Mutating a helical minibinder against a bacterial HMA domain-containing protein

The target is a bacterial protein containing an HMA (heavy-metal-associated) domain, and the sequence used may be only part of it.

Target sequence: MQPISKYIIFFMMFSGLAFGQSVNINGQKVDVGQEDLVFQVKGLVCSFCAHGLQKGLSKLKFVDKKKYTKGIHTDINHQYVVVGLKKGEEINVDDAIDVITDAGYEVSKFYTNPSGSELKVTERKKDAK

The site spans two helical stretches, S47 to K55 and T101 to A103, together with the loop residues C46, G104 to E106, and K126. The binder is a 77-residue minibinder built on two helices.

Starting sequence: GEERDRRYRKEFYRRLIRILYMIMQILDRMGRLIIREIEKRGESERSRRLKERVKDIFWRIDRILRRIIRFLEREID

Predicted structure:
Amino acid sequence: MQPISKYIIFFMMFSGLAFGQSVNINGQKVDVGQEDLVFQVKGLVCSFCAHGLQKGLSKLKFVDKKKYTKGIHTDINHQYVVVGLKKGEEINVDDAIDVITDAGYEVSKFYTNPSGSELKVTERKKDAK
Amino acid sequence: GEERDRRYRKEFYRRLIRILYMIMQILDRMGRLIIREIEKRGESERSRRLKERVKDIFWRIDRILRRIIRFLEREID
């Protein structure tokens, strides 16, 4: 073993201890930080869905537009949306869900990490007719 | 009978949903081709605005088709 690779492995171990929790969404490991709100979304299959969701979600006042792309990161391939949150701002998850459903998509689950060390998972059931 | 008519109606809705998804895929390819053509002309503020308008148009069409699909899915359930 080369001495340099030993230091790289040691450094990666320490870096892992400093990061927040993560979740597996459709085969991708997604980091959920203390100021992240992550939605698992159904129907997010078009190249332009990210554009529409970003426009709607960025308008919410608890969204930190300096994070990600105007506050929003969308992954069409793994069907999730990350909302960057303002520090210390009250979060209205229902407003974000309304934006997503008004755009024609469905929220199956969402994730938060308010403590910074424990993921909170909320599963949504299919709406009644 | 009436039960057979209901089954045929649900089969028709399922076929229509598949056709709508195919249309959405074609529109997605068209939108990407248009964006690529705009990008060939260089990176300018006009080019950026035009790409944003194209993205918005195709997203709005996609949203309309998804609302139709969701309505049809409820009619099958």

All structures and binding effects described here are computed, not measured. Each design is made from the parent sequence, meaning the best so far, and compared with it. Mutations are always in the binder. The starting sequence has no reliably modelled position on the target.

Design 1. K55→Y is expected to weaken the complex. It replaces a flexible cation in the binder's second helix with an aromatic ring. Neither version docks with confidence, so contacts cannot explain the drop. The starting sequence remains the parent.

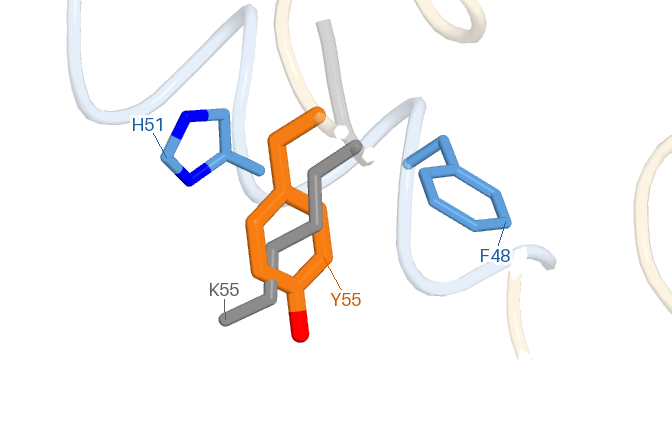
Binder K55→Y near target F48 and H51, with the old side chain in gray, the new one in orange and target residues in blue. Each close-up shows one of several predicted models, with close polar atoms joined by dashes; only those that persist from model to model count as bonds in the text.

Design 2. The D62→L variant has far stronger predicted binding than the parent. A well-defined complex appears, with L62 in the second helix resting against target F48 and C49. Burying aspartate beside these nonpolar side chains would mean stripping water from a charge, whereas leucine probably gains from being buried. This becomes the parent sequence.

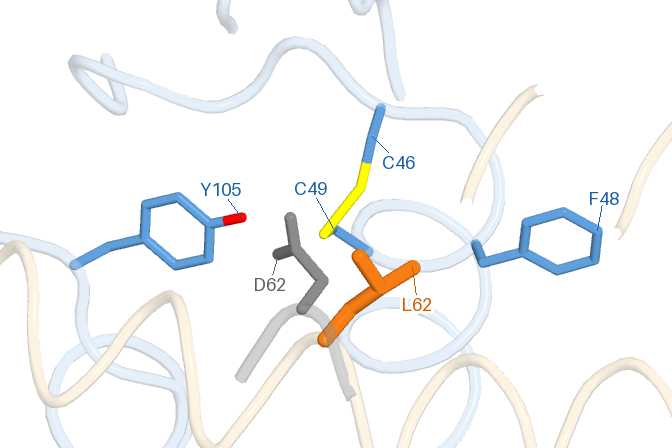
D62→L with target C46, F48, C49 and Y105.

Design 3. For D56→E/R66→H, binding is likely much worse. In the parent's second helix, D56 hydrogen-bonds to target H51 and forms a salt bridge with target K55. Binder R66 lies against target G104 and Y105 and hydrogen-bonds to the G104 backbone. The variant has no dependable binding position, and the two mutations cannot be separated. Both are dropped.

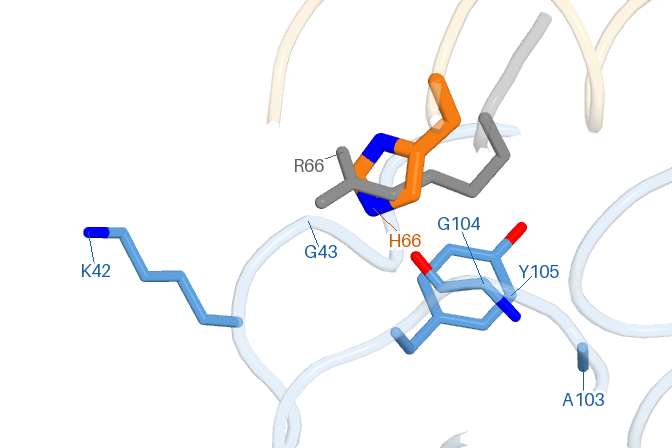
R66→H with target A103, G104 and Y105.

Design 4. Next to the parent, D56→Q/R66→Q is predicted to bind far worse. Glutamine can still form hydrogen bonds, but it removes the charge at both positions and has less reach than arginine. Docking again becomes uncertain, with either mutation possibly responsible. The parent stays.

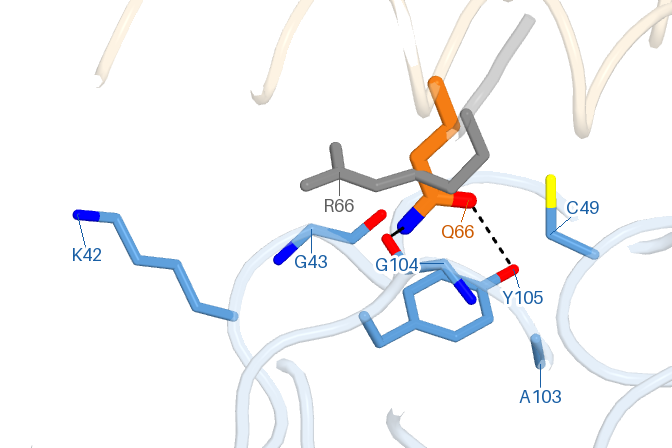
R66→Q with target C49, A103, G104 and Y105.

Design 5. Here E43→P is examined, and computed binding is essentially unaffected. The residue sits in the loop between the binder's helices and makes no lasting target contact in either form. The loop seems to tolerate a rigid proline, but the mutation is not kept.

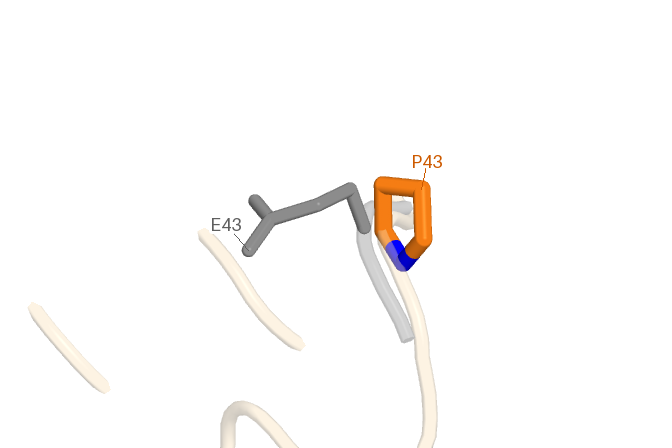
E43→P, with no target residue near enough to be drawn.

Design 6. Predicted affinity following R66→K turns out far lower. The model no longer settles on a binding position, even though the positive charge is preserved. Arginine's flat guanidinium group can both lie against a surface and donate hydrogen bonds, and lysine's amine apparently cannot replace it at target G104 and Y105. R66 stays.

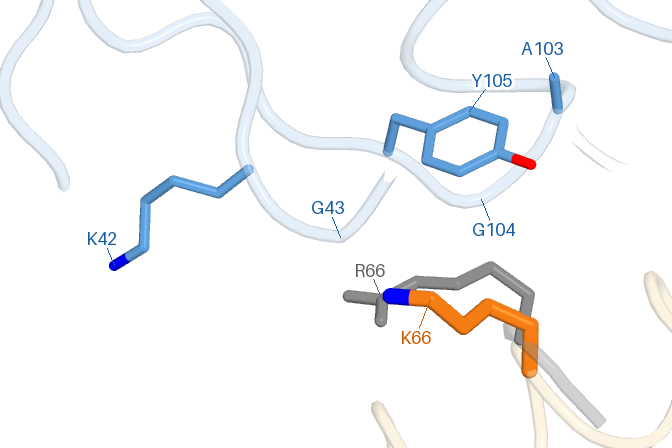
R66→K with target A103, G104 and Y105.

Design 7. I35→V/R70→V is expected to weaken the complex greatly. In the parent, I35 in the first helix touches target F48, while R70 in the second lies over target G104 and forms a salt bridge with E106. The variant cannot be placed reliably. Valine is shorter at both positions and less favorable in a helix, but the share of each mutation is unknown. Neither is kept.

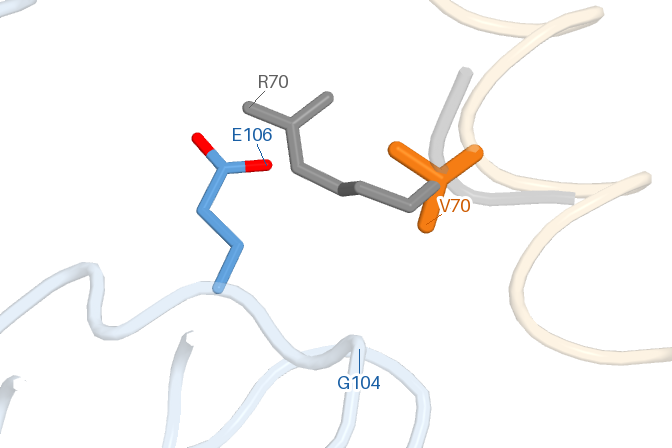
R70→V with target G104 and E106.

Design 8. Modelled binding of W59→A/R66→K is far weaker than the parent's. Binder W59, in the second helix, covers target C49, G52 and A103, whose small side chains leave room for a broad ring. Alanine removes that ring, and the complex loses definition. R66→K does this alone, however, so the cost of losing W59 is not established. The parent is unchanged.

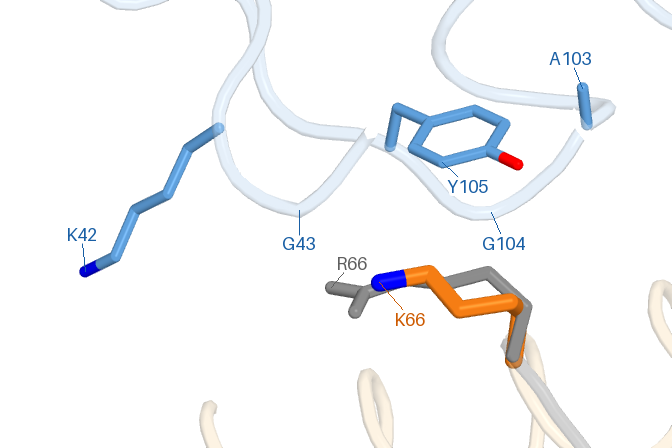
R66→K with target G43, A103, G104 and Y105.

Design 9. R66→Y likely means much worse binding. The arginine's contacts with target G104 and Y105 give way to an uncertain placement. Tyrosine is flat and can donate a hydrogen bond, yet it fares like lysine, suggesting that the loop needs arginine's combination of reach, shape and charge. The mutation is discarded.

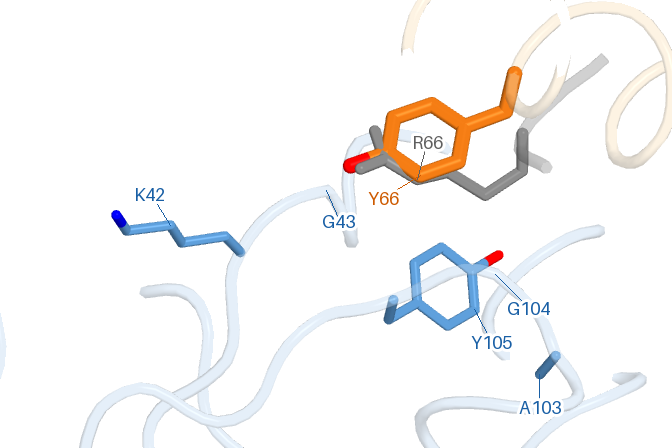
R66→Y with target K42, G104 and Y105.

Design 10. Compared with the parent, Y21→E/K55→Y is predicted to bind better. Binder Y21, in the first helix, touches target V45, whereas E21 has no persistent contact. Binder Y55 lies against target F48 and H51 as the lysine did, but offers these rings an aromatic partner. Elsewhere, binder V54 reaches F48, R63 hydrogen-bonds to the target D102 backbone, and D28 stops packing against F48.

K55→Y was unfavorable in design 1, so either it helps only once L62 establishes the interface, or Y21→E supplies the gain. Both mutations enter the parent sequence.

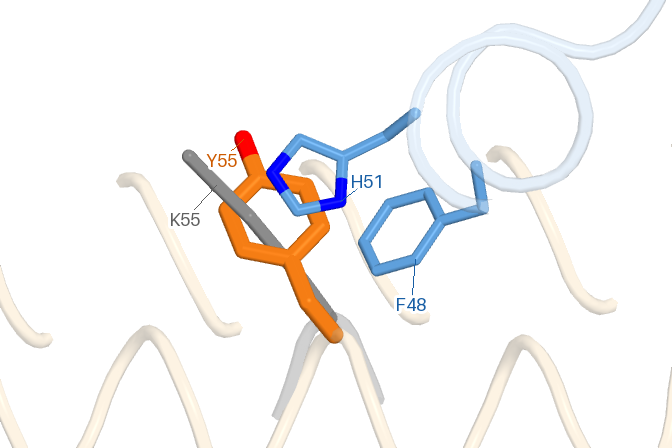
Binder K55→Y with target F48 and H51.

Design 11. With R32→V/R66→G, computed binding is sharply diminished. Binder R32, in the first helix, normally lies against target F48, and valine shortens it. Glycine removes the side chain that meets target G104 and Y105 and may also loosen the helix. No confident complex forms. The loss of R66 could account for this, leaving the effect of R32→V unknown. Both are dropped.

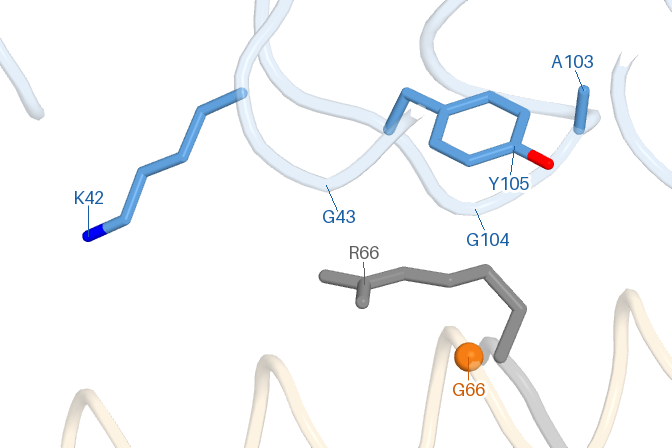
R66→G with target A103, G104 and Y105.

Design 12. Predicted affinity after R70→L is higher. Leucine gives up the salt bridge to target E106 but still lies against G104 and E106, and now also against Y105. Binder R74 takes over the pairing with E106, so the gain may come from better nonpolar packing while the charge stays matched. Farther away, binder E52 gains a hydrogen bond to target H51, and D28 loses its contact with S47 and its hydrogen bonds to the S47 and F48 backbone. This becomes the parent sequence.

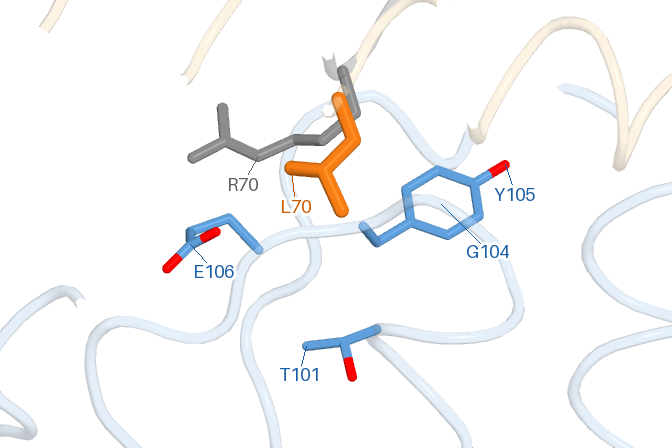
R70→L with target T101, G104, Y105 and E106.

Design 13. E75→R is expected to leave the complex about as stable as before. This position, near the end of the second helix, has no sustained target contact with either charge, which fits the neutral result. E75 is retained.

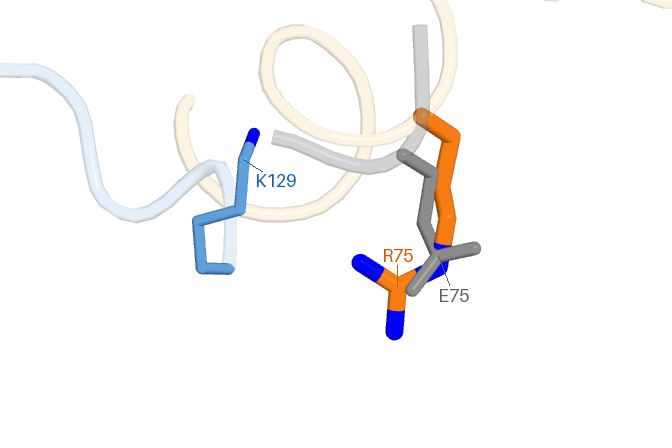
E75→R near target K129.

Design 14. The D28→Y variant has weaker modelled binding than the parent. Binder D28, in the first helix, sits against target C46 and F48. Tyrosine keeps these contacts and adds S47, while the hydrogen bond from binder E52 to target H51 disappears. The ring may be too bulky here and shift the binder's seating. It is not kept.

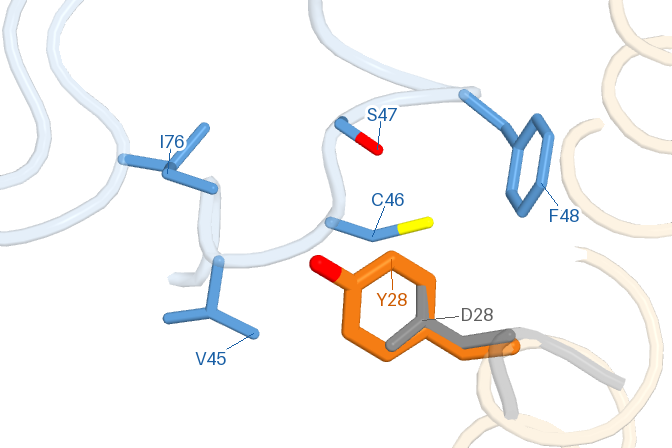
D28→Y with target V45, C46, S47 and F48.

Design 15. For Y55→R/L62→Y, binding is likely far worse. Binder R55 still meets target F48 and H51, and Y62 adds C46 to the leucine's partners, F48 and C49. Meanwhile, binder D28 loses touch with target C46, and L70 with Y105. A larger, more polar side chain at 62 may push the surfaces apart, though the lost ring at 55 could also matter. The parent stays.

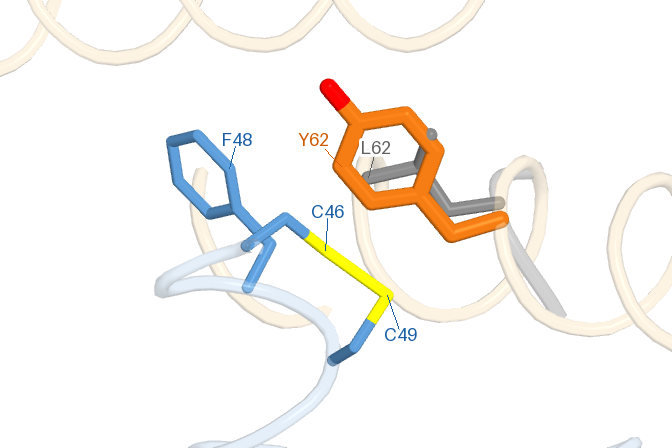
L62→Y with target C46, F48 and C49.

Design 16. Relative to the parent, E75→W is predicted to bind worse. Neither residue holds a steady contact with the target. Elsewhere, binder D28 gains hydrogen bonds to target S47, and E52 loses its bond to H51. These distant shifts do not clearly explain the result, and the tryptophan is dropped.

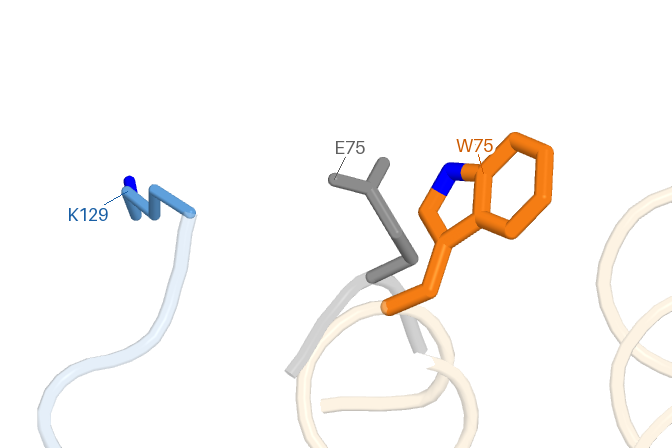
E75→W near target K129.

Design 17. D28→A leaves computed binding about the same. Alanine keeps the contact with target C46 and lets go of F48. Together with design 14, this suggests that the carboxylate contributes little overall and that the position accepts a small residue more readily than a large ring. The parent keeps D28.

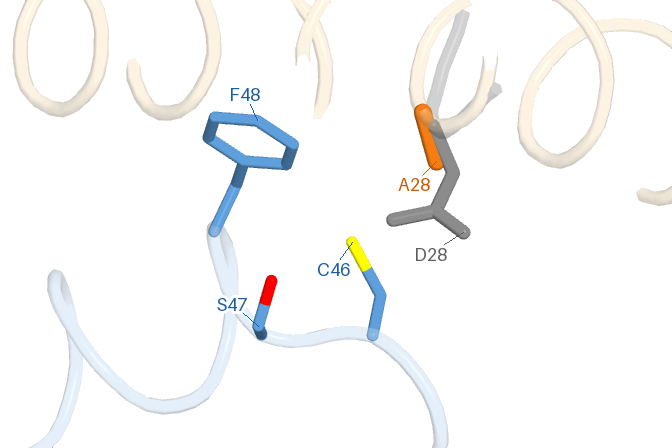
D28→A with target C46, S47 and F48.

Design 18. Modelled affinity following L70→T is lower. Threonine hydrogen-bonds to the target G104 backbone and still touches E106, but loses the leucine's packing against G104 and Y105. Binder D28 gains hydrogen bonds to target S47 and the F48 backbone, while E52 loses its bond to H51. The new bonds apparently do not make up for the lost nonpolar cover, and threonine also suits a helix less well. L70 stays.

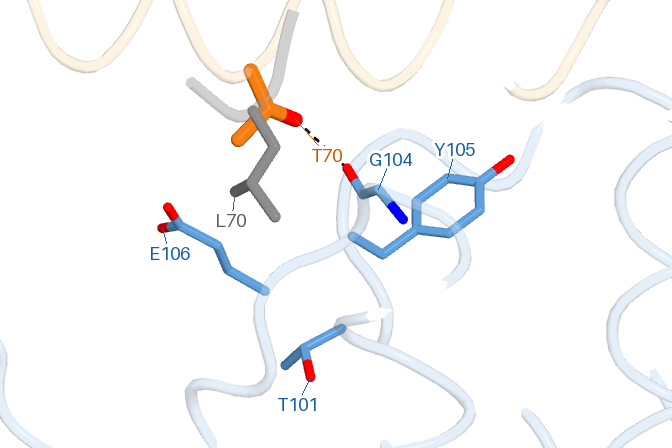
L70→T with target T101, G104, Y105 and E106.

Design 19. E52→R is expected to leave the strength of the complex roughly unchanged. Binder E52, in the second helix, hydrogen-bonds to target H51 and forms a salt bridge with target K55, whereas arginine makes no steady contact. These polar interactions seem dispensable, perhaps because water competes for them and binder D56 also pairs with target K55. Losing the H51 bond is therefore unlikely to explain designs 14, 16 and 18 by itself. The mutation is not kept.

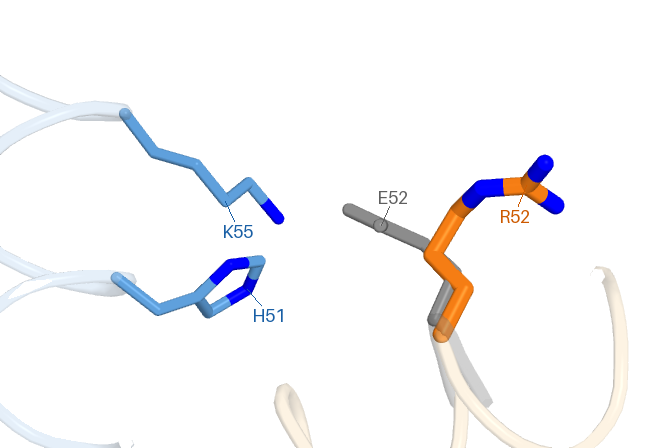
E52→R with target H51 and K55.

The best overall is design 12, which carries Y21→E/K55→Y/D62→L/R70→L. It has a confidently modelled interface and is predicted to bind far better than the starting sequence.

Final sequence: GEERDRRYRKEFYRRLIRILEMIMQILDRMGRLIIREIEKRGESERSRRLKERVYDIFWRILRILRRIILFLEREID

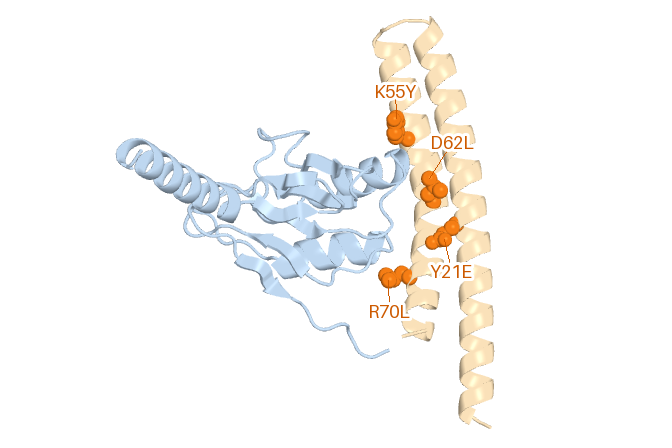
The whole final complex, with the target in pale blue, the binder in pale orange and the side chains that differ from the start as orange spheres.

The predictions favor a binder that surrounds target F48 and C49 with nonpolar surface. Leucine at binder position 62 has the clearest support. D28, R32, I35, Y55 and F58 also line F48, and W59 covers target C49, G52 and A103, although the separate contributions of most of these are unresolved.

At the target's G104 to E106 loop, the predictions favor arginine at 66, bonded to the G104 backbone, and leucine at 70, packed against Y105. Polar contacts complete the modelled interface: binder R63 and R67 meet the target D102 backbone, R74 pairs with E106, D77 with K126, and D56 and the replaceable E52 with target K55.

The changes to avoid are aspartate at 62, any of the tested replacements for R66, threonine at 70, large rings at 28 or 75, and arginine at 55 combined with tyrosine at 62. On this target, well-fitted packing and one specific arginine appear to matter more for predicted binding than additional hydrogen bonds.